Biochemist: The site on this hemerythrin from Chaetopterus variopedatus is mostly helical, with greasy side chains scattered among polar and charged ones. How does a nanobody cover the former without stranding the latter?

The target: MSMTPVNNTYGVPEPFIWNDSFAVFYENLDNEHKQLFQAVFALANENSEGSIKNLLDVTVNHFNDEEGMMVKNNYASYKDHKKMHDNFVAVLKSLKTSDVNEKILNWAKDWLVEHIKTTDFKYKGLLG

The starting nanobody, numbered sequentially and not by an antibody scheme: QVQLQESGGGLVQAGGSLRLSCAASGSIFRISSYGWYRQAPGKQREFVAISFRGGTFSAGSVKGRFTISRDNAKNTVYLQMNSLEPEDTAVYYCNVDRRSEIYWGQGTQVTVSA

Folding the sequences together gives this model.
Amino acid sequence: MSMTPVNNTYGVPEPFIWNDSFAVFYENLDNEHKQLFQAVFALANENSEGSIKNLLDVTVNHFNDEEGMMVKNNYASYKDHKKMHDNFVAVLKSLKTSDVNEKILNWAKDWLVEHIKTTDFKYKGLLG
Amino acid sequence: QVQLQESGGGLVQAGGSLRLSCAASGSIFRISSYGWYRQAPGKQREFVAISFRGGTFSAGSVKGRFTISRDNAKNTVYLQMNSLEPEDTAVYYCNVDRRSEIYWGQGTQVTVSA
């Protein structure tokens, strides 16, 4: 189990809770990132169909909002950014309670941390 | 840049097996995951399986029949497909997630006849 990737430049918080180091400085997006952290944390503590559905719903809502801001502002890397979003959502859509374990949860946490701090940070100041 | 070369597709009868391969080349350091997806005629592309650091995960529709694995020495990911059914007919694509970049292969056709 390599849930803390060797090349991870950013630590995964424990407990898995958003903090100011993740700020992208758009209030709506930062609040949605907090909701994502909360949804993963909740699924880790209660593996239920409801928790999985909530994580998927929060994720799709956040990605749609973020992508909408990119389109509105003609963000140059919108298409590449959306590919990453679509790939992550496709995996989440396949998730059932029987699939949830520490390995997949750690993958999701690592993905979110890396995505926010490497990919989302590139749009700071560029989405209006 | 990462280049992906898929192989192993073809025509097989229901109940049969195929093994798909996807060899990665180019700037392959920092690949965090390999994935397999498929797209049947008239349908949206769907997730099949992912191999990430520390584990794998497969979609429920293929769990128990398809197994993703990788050979890190060859930078190759595989999809072992057993107990194939006509509904598995699709173009199968591999991808890699190279930290903030997604690269896709060209796809390989799998056709399962009744």

Structural biologist: Its framework Phe47 lies on the target's Ala90, Val91 and Ser94, while CDR2 covers Ile104 and Trp107. Its Tyr37 and Asn95 hydrogen-bond to the target's Asn87, and its Lys63 and Arg99 pair with the target's Asp99 and Glu114. All structures and outcomes here are computed, not measured.

Biochemist: Take F57I, in CDR2. Phe57 rests on the target's Val91, Ser94, Leu95, Asp99 and Ile104.

Structural biologist: The modelled interface deteriorates sharply, and no reliable pose emerges. A branched side chain probably cannot replace a flat ring here.

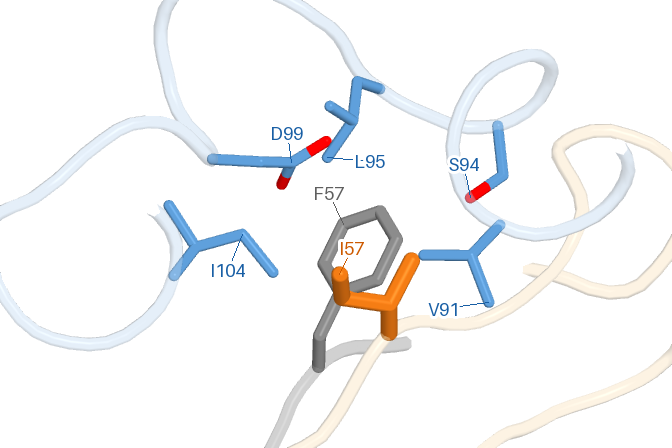
F57I beside the target's Val91, Ser94, Leu95, Asp99 and Ile104, with the old side chain gray, the new one orange and target residues blue. Each close-up shows one of several predicted models, with close polar atoms joined by dashes; the discussion ignores those that don't recur across predictions.

Biochemist: And F57H, against that same patch?

Structural biologist: The modelled interface improves, making this variant the reference, the design that later substitutions build on and are compared with. His57 hydrogen-bonds to Ser94 and still lies against Leu95, Asp99 and Ile104. A ring with polar nitrogens seems to suit this mixed surface. The binder's Ile31 and Tyr34 also gain hydrogen bonds to the target's N-terminal backbone.

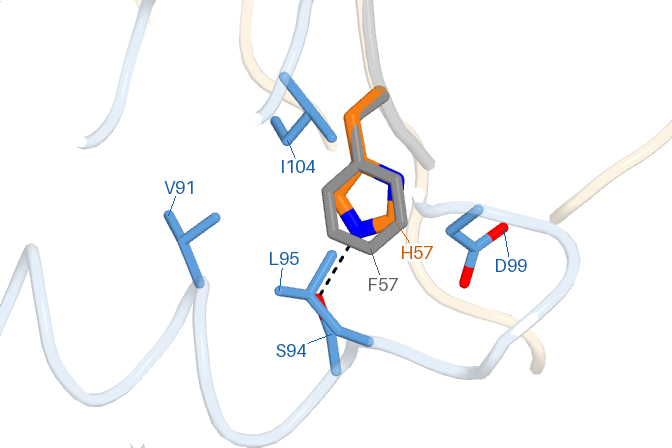
F57H with the target's Val91, Ser94, Leu95, Asp99 and Ile104.

Biochemist: What about S33Y + Y34F + A59N? In CDR1, Ser33 grazes the target's Trp107, and Tyr34 contacts its Pro5 and Met3, bonding to the latter's backbone. CDR2's Ala59 brushes Ser94.

Structural biologist: There is a large deterioration in the modelled interface. Tyr33 packs against Trp107 and Asn59 against Ser94, but Phe34, lacking the hydroxyl, only skims Met3. That loss or the added bulk could be responsible.

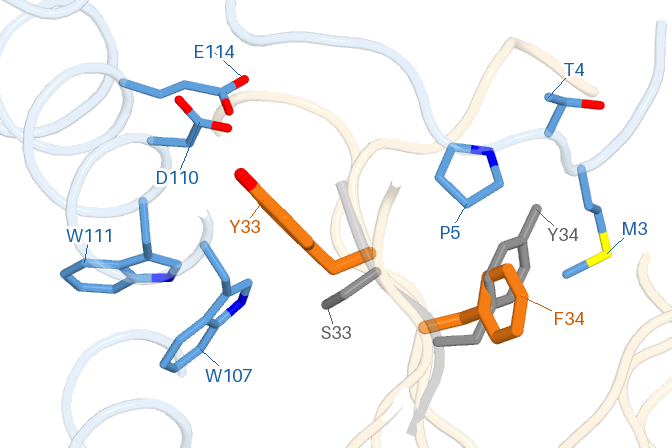
Y34F and S33Y near the target's Met3, Pro5, Trp107 and Trp111.

Biochemist: Consider I28R + Y34K + G54E. CDR1's Ile28 skims the target's first three residues, Tyr34 holds Met3 and Pro5, and the backbone of CDR2's Gly54 bonds to Lys103.

Structural biologist: The modelled interface deteriorates badly. Glu54 meets Lys103 and hydrogen-bonds to Asn106, but Arg28 and Lys34 find no lasting partner. Positive charges may suit that largely nonpolar stretch poorly, though no substitution is isolated.

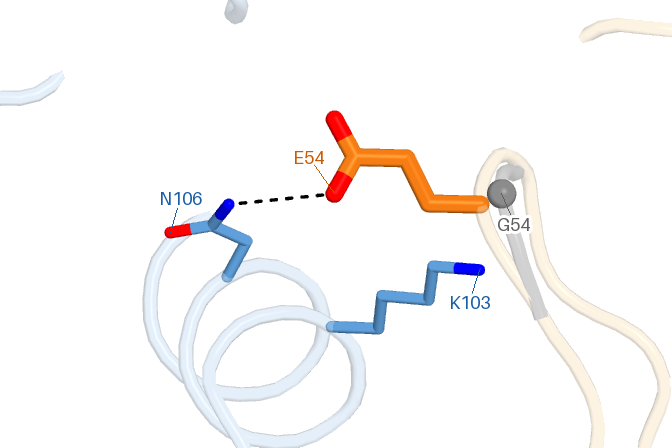
G54E with the target's Lys103 and Asn106.

Biochemist: How about F52Y + S100F + I102V? CDR2's Phe52 sits on the target's Lys103, Ile104 and Trp107. In CDR3, Ser100 touches Met84, and Ile102 touches Lys83 and Met84.

Structural biologist: The modelled interface deteriorates severely, with no trustworthy pose. Crowding by the new hydroxyl or the ring at 100 is plausible, but the blame cannot be assigned.

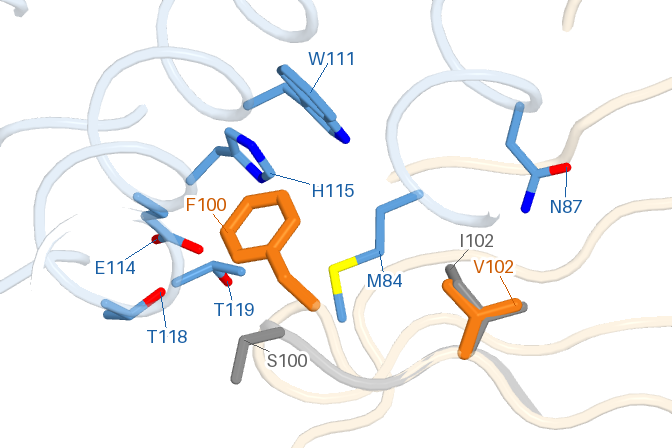
S100F and I102V among the target's Met84, Asn87, Trp111, Thr118 and Thr119.

Biochemist: CDR3's Asp97 only brushes the target's Trp111. What does D97L do?

Structural biologist: It makes the modelled interface deteriorate steeply. Leu97 merely grazes Met84 and Trp111, so it apparently gains little packing while giving up a carboxylate that could accept an indole hydrogen bond.

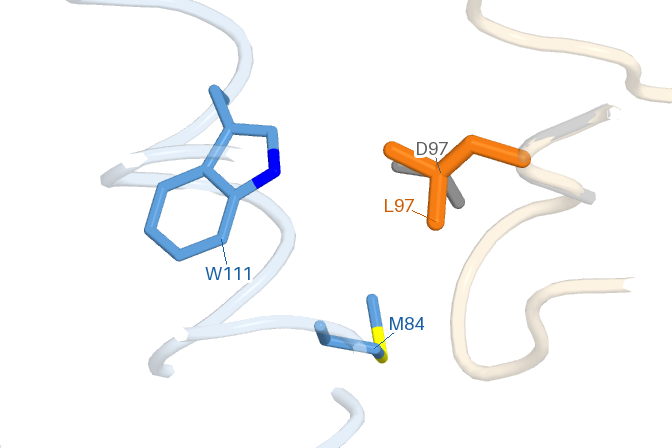
D97L with the target's Met84 and Trp111.

Biochemist: And F52I, replacing the ring that lies on Lys103, Ile104 and Trp107?

Structural biologist: The modelled interface deteriorates drastically, and the binder has no convincing placement. Hydrophobicity alone seems insufficient; the broad aromatic face probably matters.

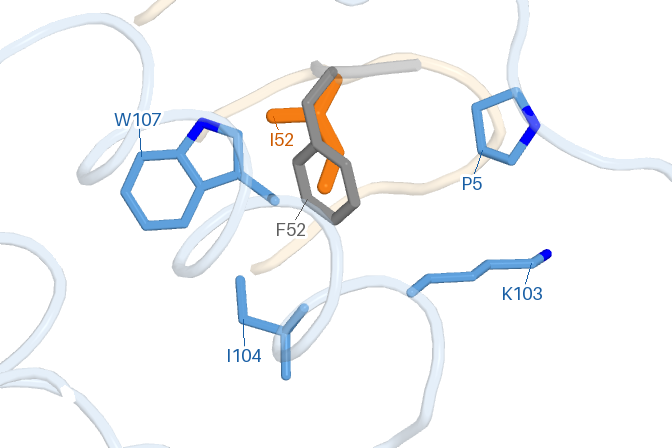
F52I with the target's Pro5, Lys103, Ile104 and Trp107.

Biochemist: S100G removes the small side chain resting on the target's Met84.

Structural biologist: The deterioration in the modelled interface is large. Gly100 hardly reaches Met84, and the binder's Ile31 and Tyr34 lose their backbone partners. Glycine may loosen CDR3, although the local contact hardly explains so big an effect.

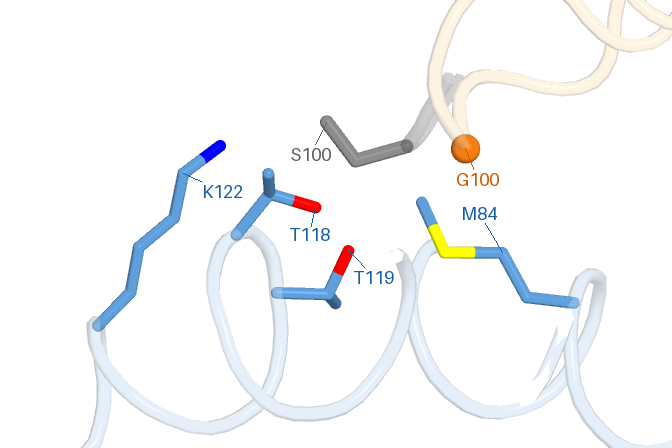
S100G with the target's Met84, Thr118, Thr119 and Lys122.

Biochemist: What of G54P, where the glycine backbone bonds to the target's Lys103?

Structural biologist: The modelled interface deteriorates greatly, leaving no dependable pose. Proline lacks an amide hydrogen and restricts the backbone, so it could disrupt that bond or the CDR2 turn.

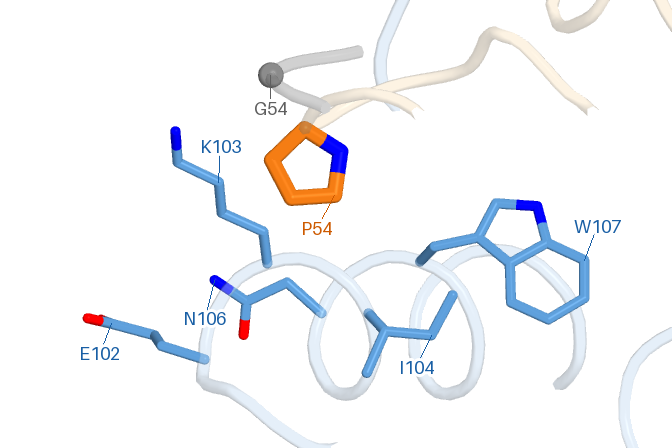
G54P, overlaid on the reference's pose, near the target's Lys103, Asn106 and Trp107.

Biochemist: I31L swaps isomers in CDR1, where Ile31 forms a backbone-to-backbone hydrogen bond with the target's Val6.

Structural biologist: The modelled interface deteriorates markedly. Leu31 keeps no stable contact, and the binder's Tyr34 and Arg53 lose contacts nearby. Isoleucine's branching near the backbone may help shape the loop.

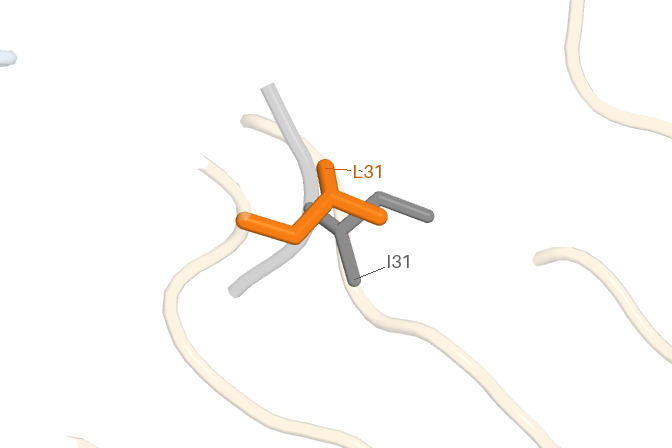
I31L, with no target residue near enough to be drawn.

Biochemist: And R99L? In CDR3, Arg99 forms the salt bridge with the target's Glu114.

Structural biologist: The modelled interface deteriorates. Leu99 has no persistent partner, presumably because it has neither the reach nor the charge to engage Glu114.

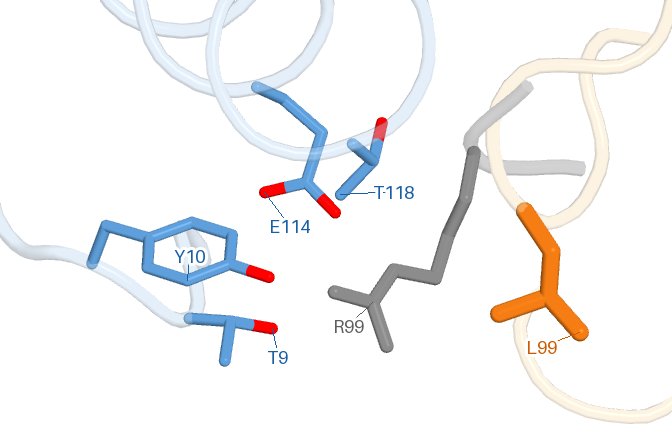
R99L with the target's Thr9, Tyr10, Glu114 and Thr118.

Biochemist: Take I28T + F29S + D97L. Ile28 skims the target's N-terminus, neighbouring Phe29 lies on its Met1, and Asp97 brushes Trp111.

Structural biologist: Here the modelled interface deteriorates heavily. Thr28 and Ser29 make no steady contact, and Leu97 again only grazes Met84 and Trp111. D97L alone causes a large decline, so this says little about the other two.

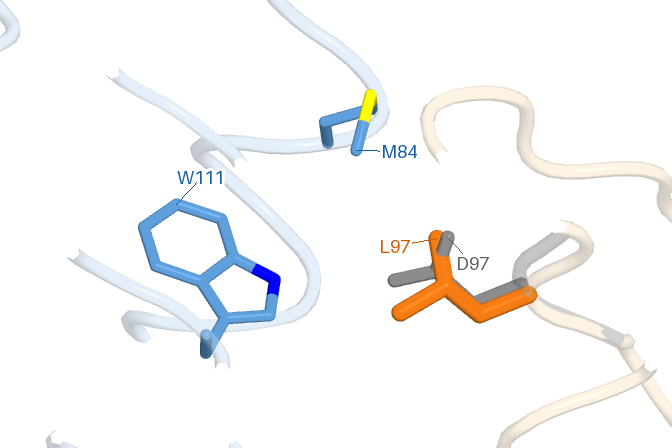
D97L with the target's Met84 and Trp111.

Biochemist: What happens with R30H + I50V + F52L? CDR1's Arg30 lightly touches the target's Val6 and Thr9, CDR2's Ile50 rests on Trp107, and Phe52 covers Lys103, Ile104 and Trp107.

Structural biologist: A severe deterioration of the modelled interface follows, without a credible pose. Losing the ring at 52 is a likely cause, given F52I, but the other substitutions may contribute.

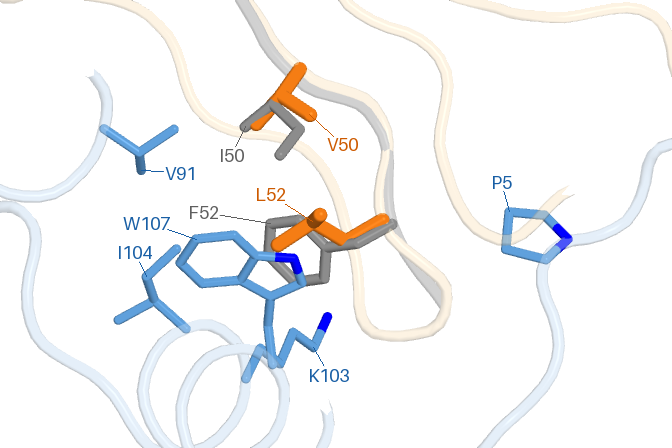
F52L and I50V, overlaid on the reference's pose, near the target's Val91, Lys103, Ile104 and Trp107.

Biochemist: I28V shortens the side chain that skims the target's Met1, Ser2 and Met3.

Structural biologist: The modelled interface deteriorates. Val28 holds no steady contact, and the N-terminal hydrogen bonds of the binder's Ile31 and Tyr34 disappear. CDR1 may shift, though the contacts give no firm explanation.

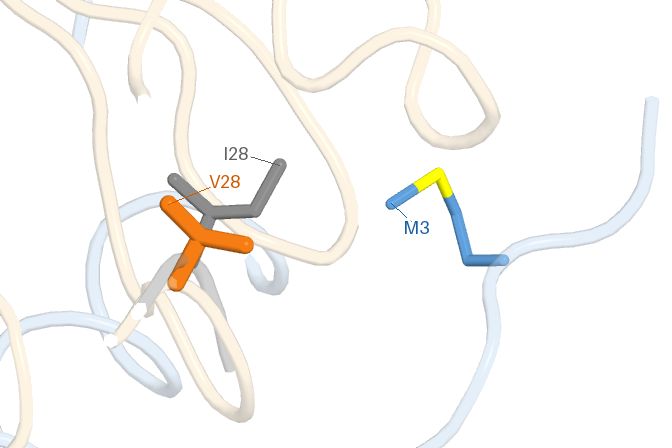
I28V with the target's Met3.

Biochemist: And H57Q? His57 bonds to the target's Ser94 and lies on Leu95, Asp99 and Ile104.

Structural biologist: The modelled interface deteriorates sharply, and no pose is reliable. Glutamine can hydrogen-bond too, so the results with isoleucine and glutamine together suggest that the ring is the basic requirement.

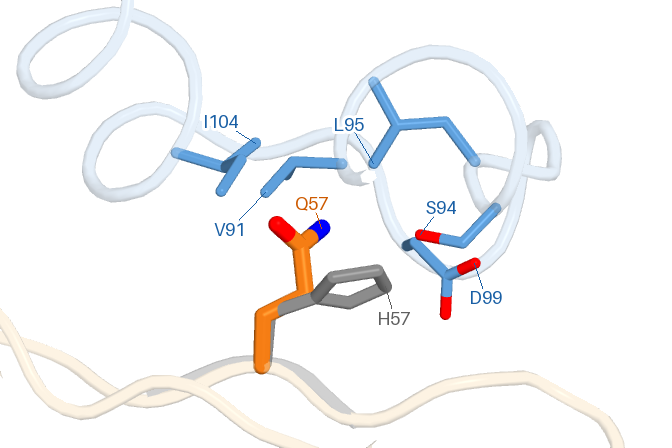
H57Q, overlaid on the reference's pose, with the target's Val91, Ser94, Leu95, Asp99 and Ile104.

Biochemist: What about I28T + S33D + I102L? Ile28 skims the target's N-terminus, Ser33 grazes Trp107, and Ile102 sits on Lys83 and Met84.

Structural biologist: With these the modelled interface improves, and the variant becomes the reference. Asp33 hydrogen-bonds to Trp107, Leu102 lies on Met84 and Asn87, and the binder's Arg99 now packs against Trp111. Thr28 has no steady contact. A carboxylate plausibly suits the indole NH, but no substitution can be credited alone. Ile31 and Tyr34 lose their N-terminal hydrogen bonds here too, so those bonds appear dispensable.

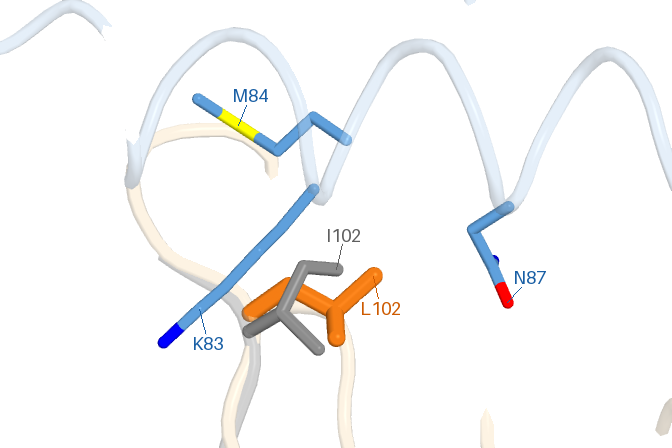
I102L with the target's Lys83, Met84 and Asn87.

Biochemist: Which design is best overall?

Structural biologist: That one, carrying I28T + S33D + F57H + I102L. Its modelled interface is confidently predicted and greatly improved over the start.

Its sequence: QVQLQESGGGLVQAGGSLRLSCAASGSTFRISDYGWYRQAPGKQREFVAISFRGGTHSAGSVKGRFTISRDNAKNTVYLQMNSLEPEDTAVYYCNVDRRSELYWGQGTQVTVSA

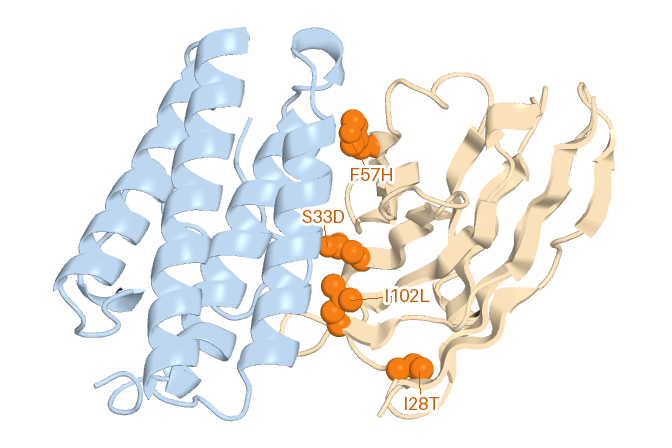
The whole final complex, with the target pale blue, the binder pale orange and side chains that differ from the start as orange spheres.

Biochemist: So what does this target want from a binder?

Structural biologist: The predictions favor two rings in CDR2: Phe52 on the target's Lys103, Ile104 and Trp107, and His57 bonding to its Ser94. They also favor Arg99 opposite the target's Glu114. In the best design, the binder's Asp33 and Asp97 hydrogen-bond to Trp107 and Trp111 respectively, while its Ile50 and Leu102 give aliphatic cover to Trp107 and Met84. The binder's Tyr37 and Asn95 at Asn87, Phe47 around Val91 and Lys63 at Asp99 complete the interface, though they are never varied.

The predictions argue against ringless side chains at binder positions 52 and 57, leucine at 31, 97 or 99, proline at 54 and glycine at 100. They favor matching each greasy patch in shape while giving its polar neighbours a partner.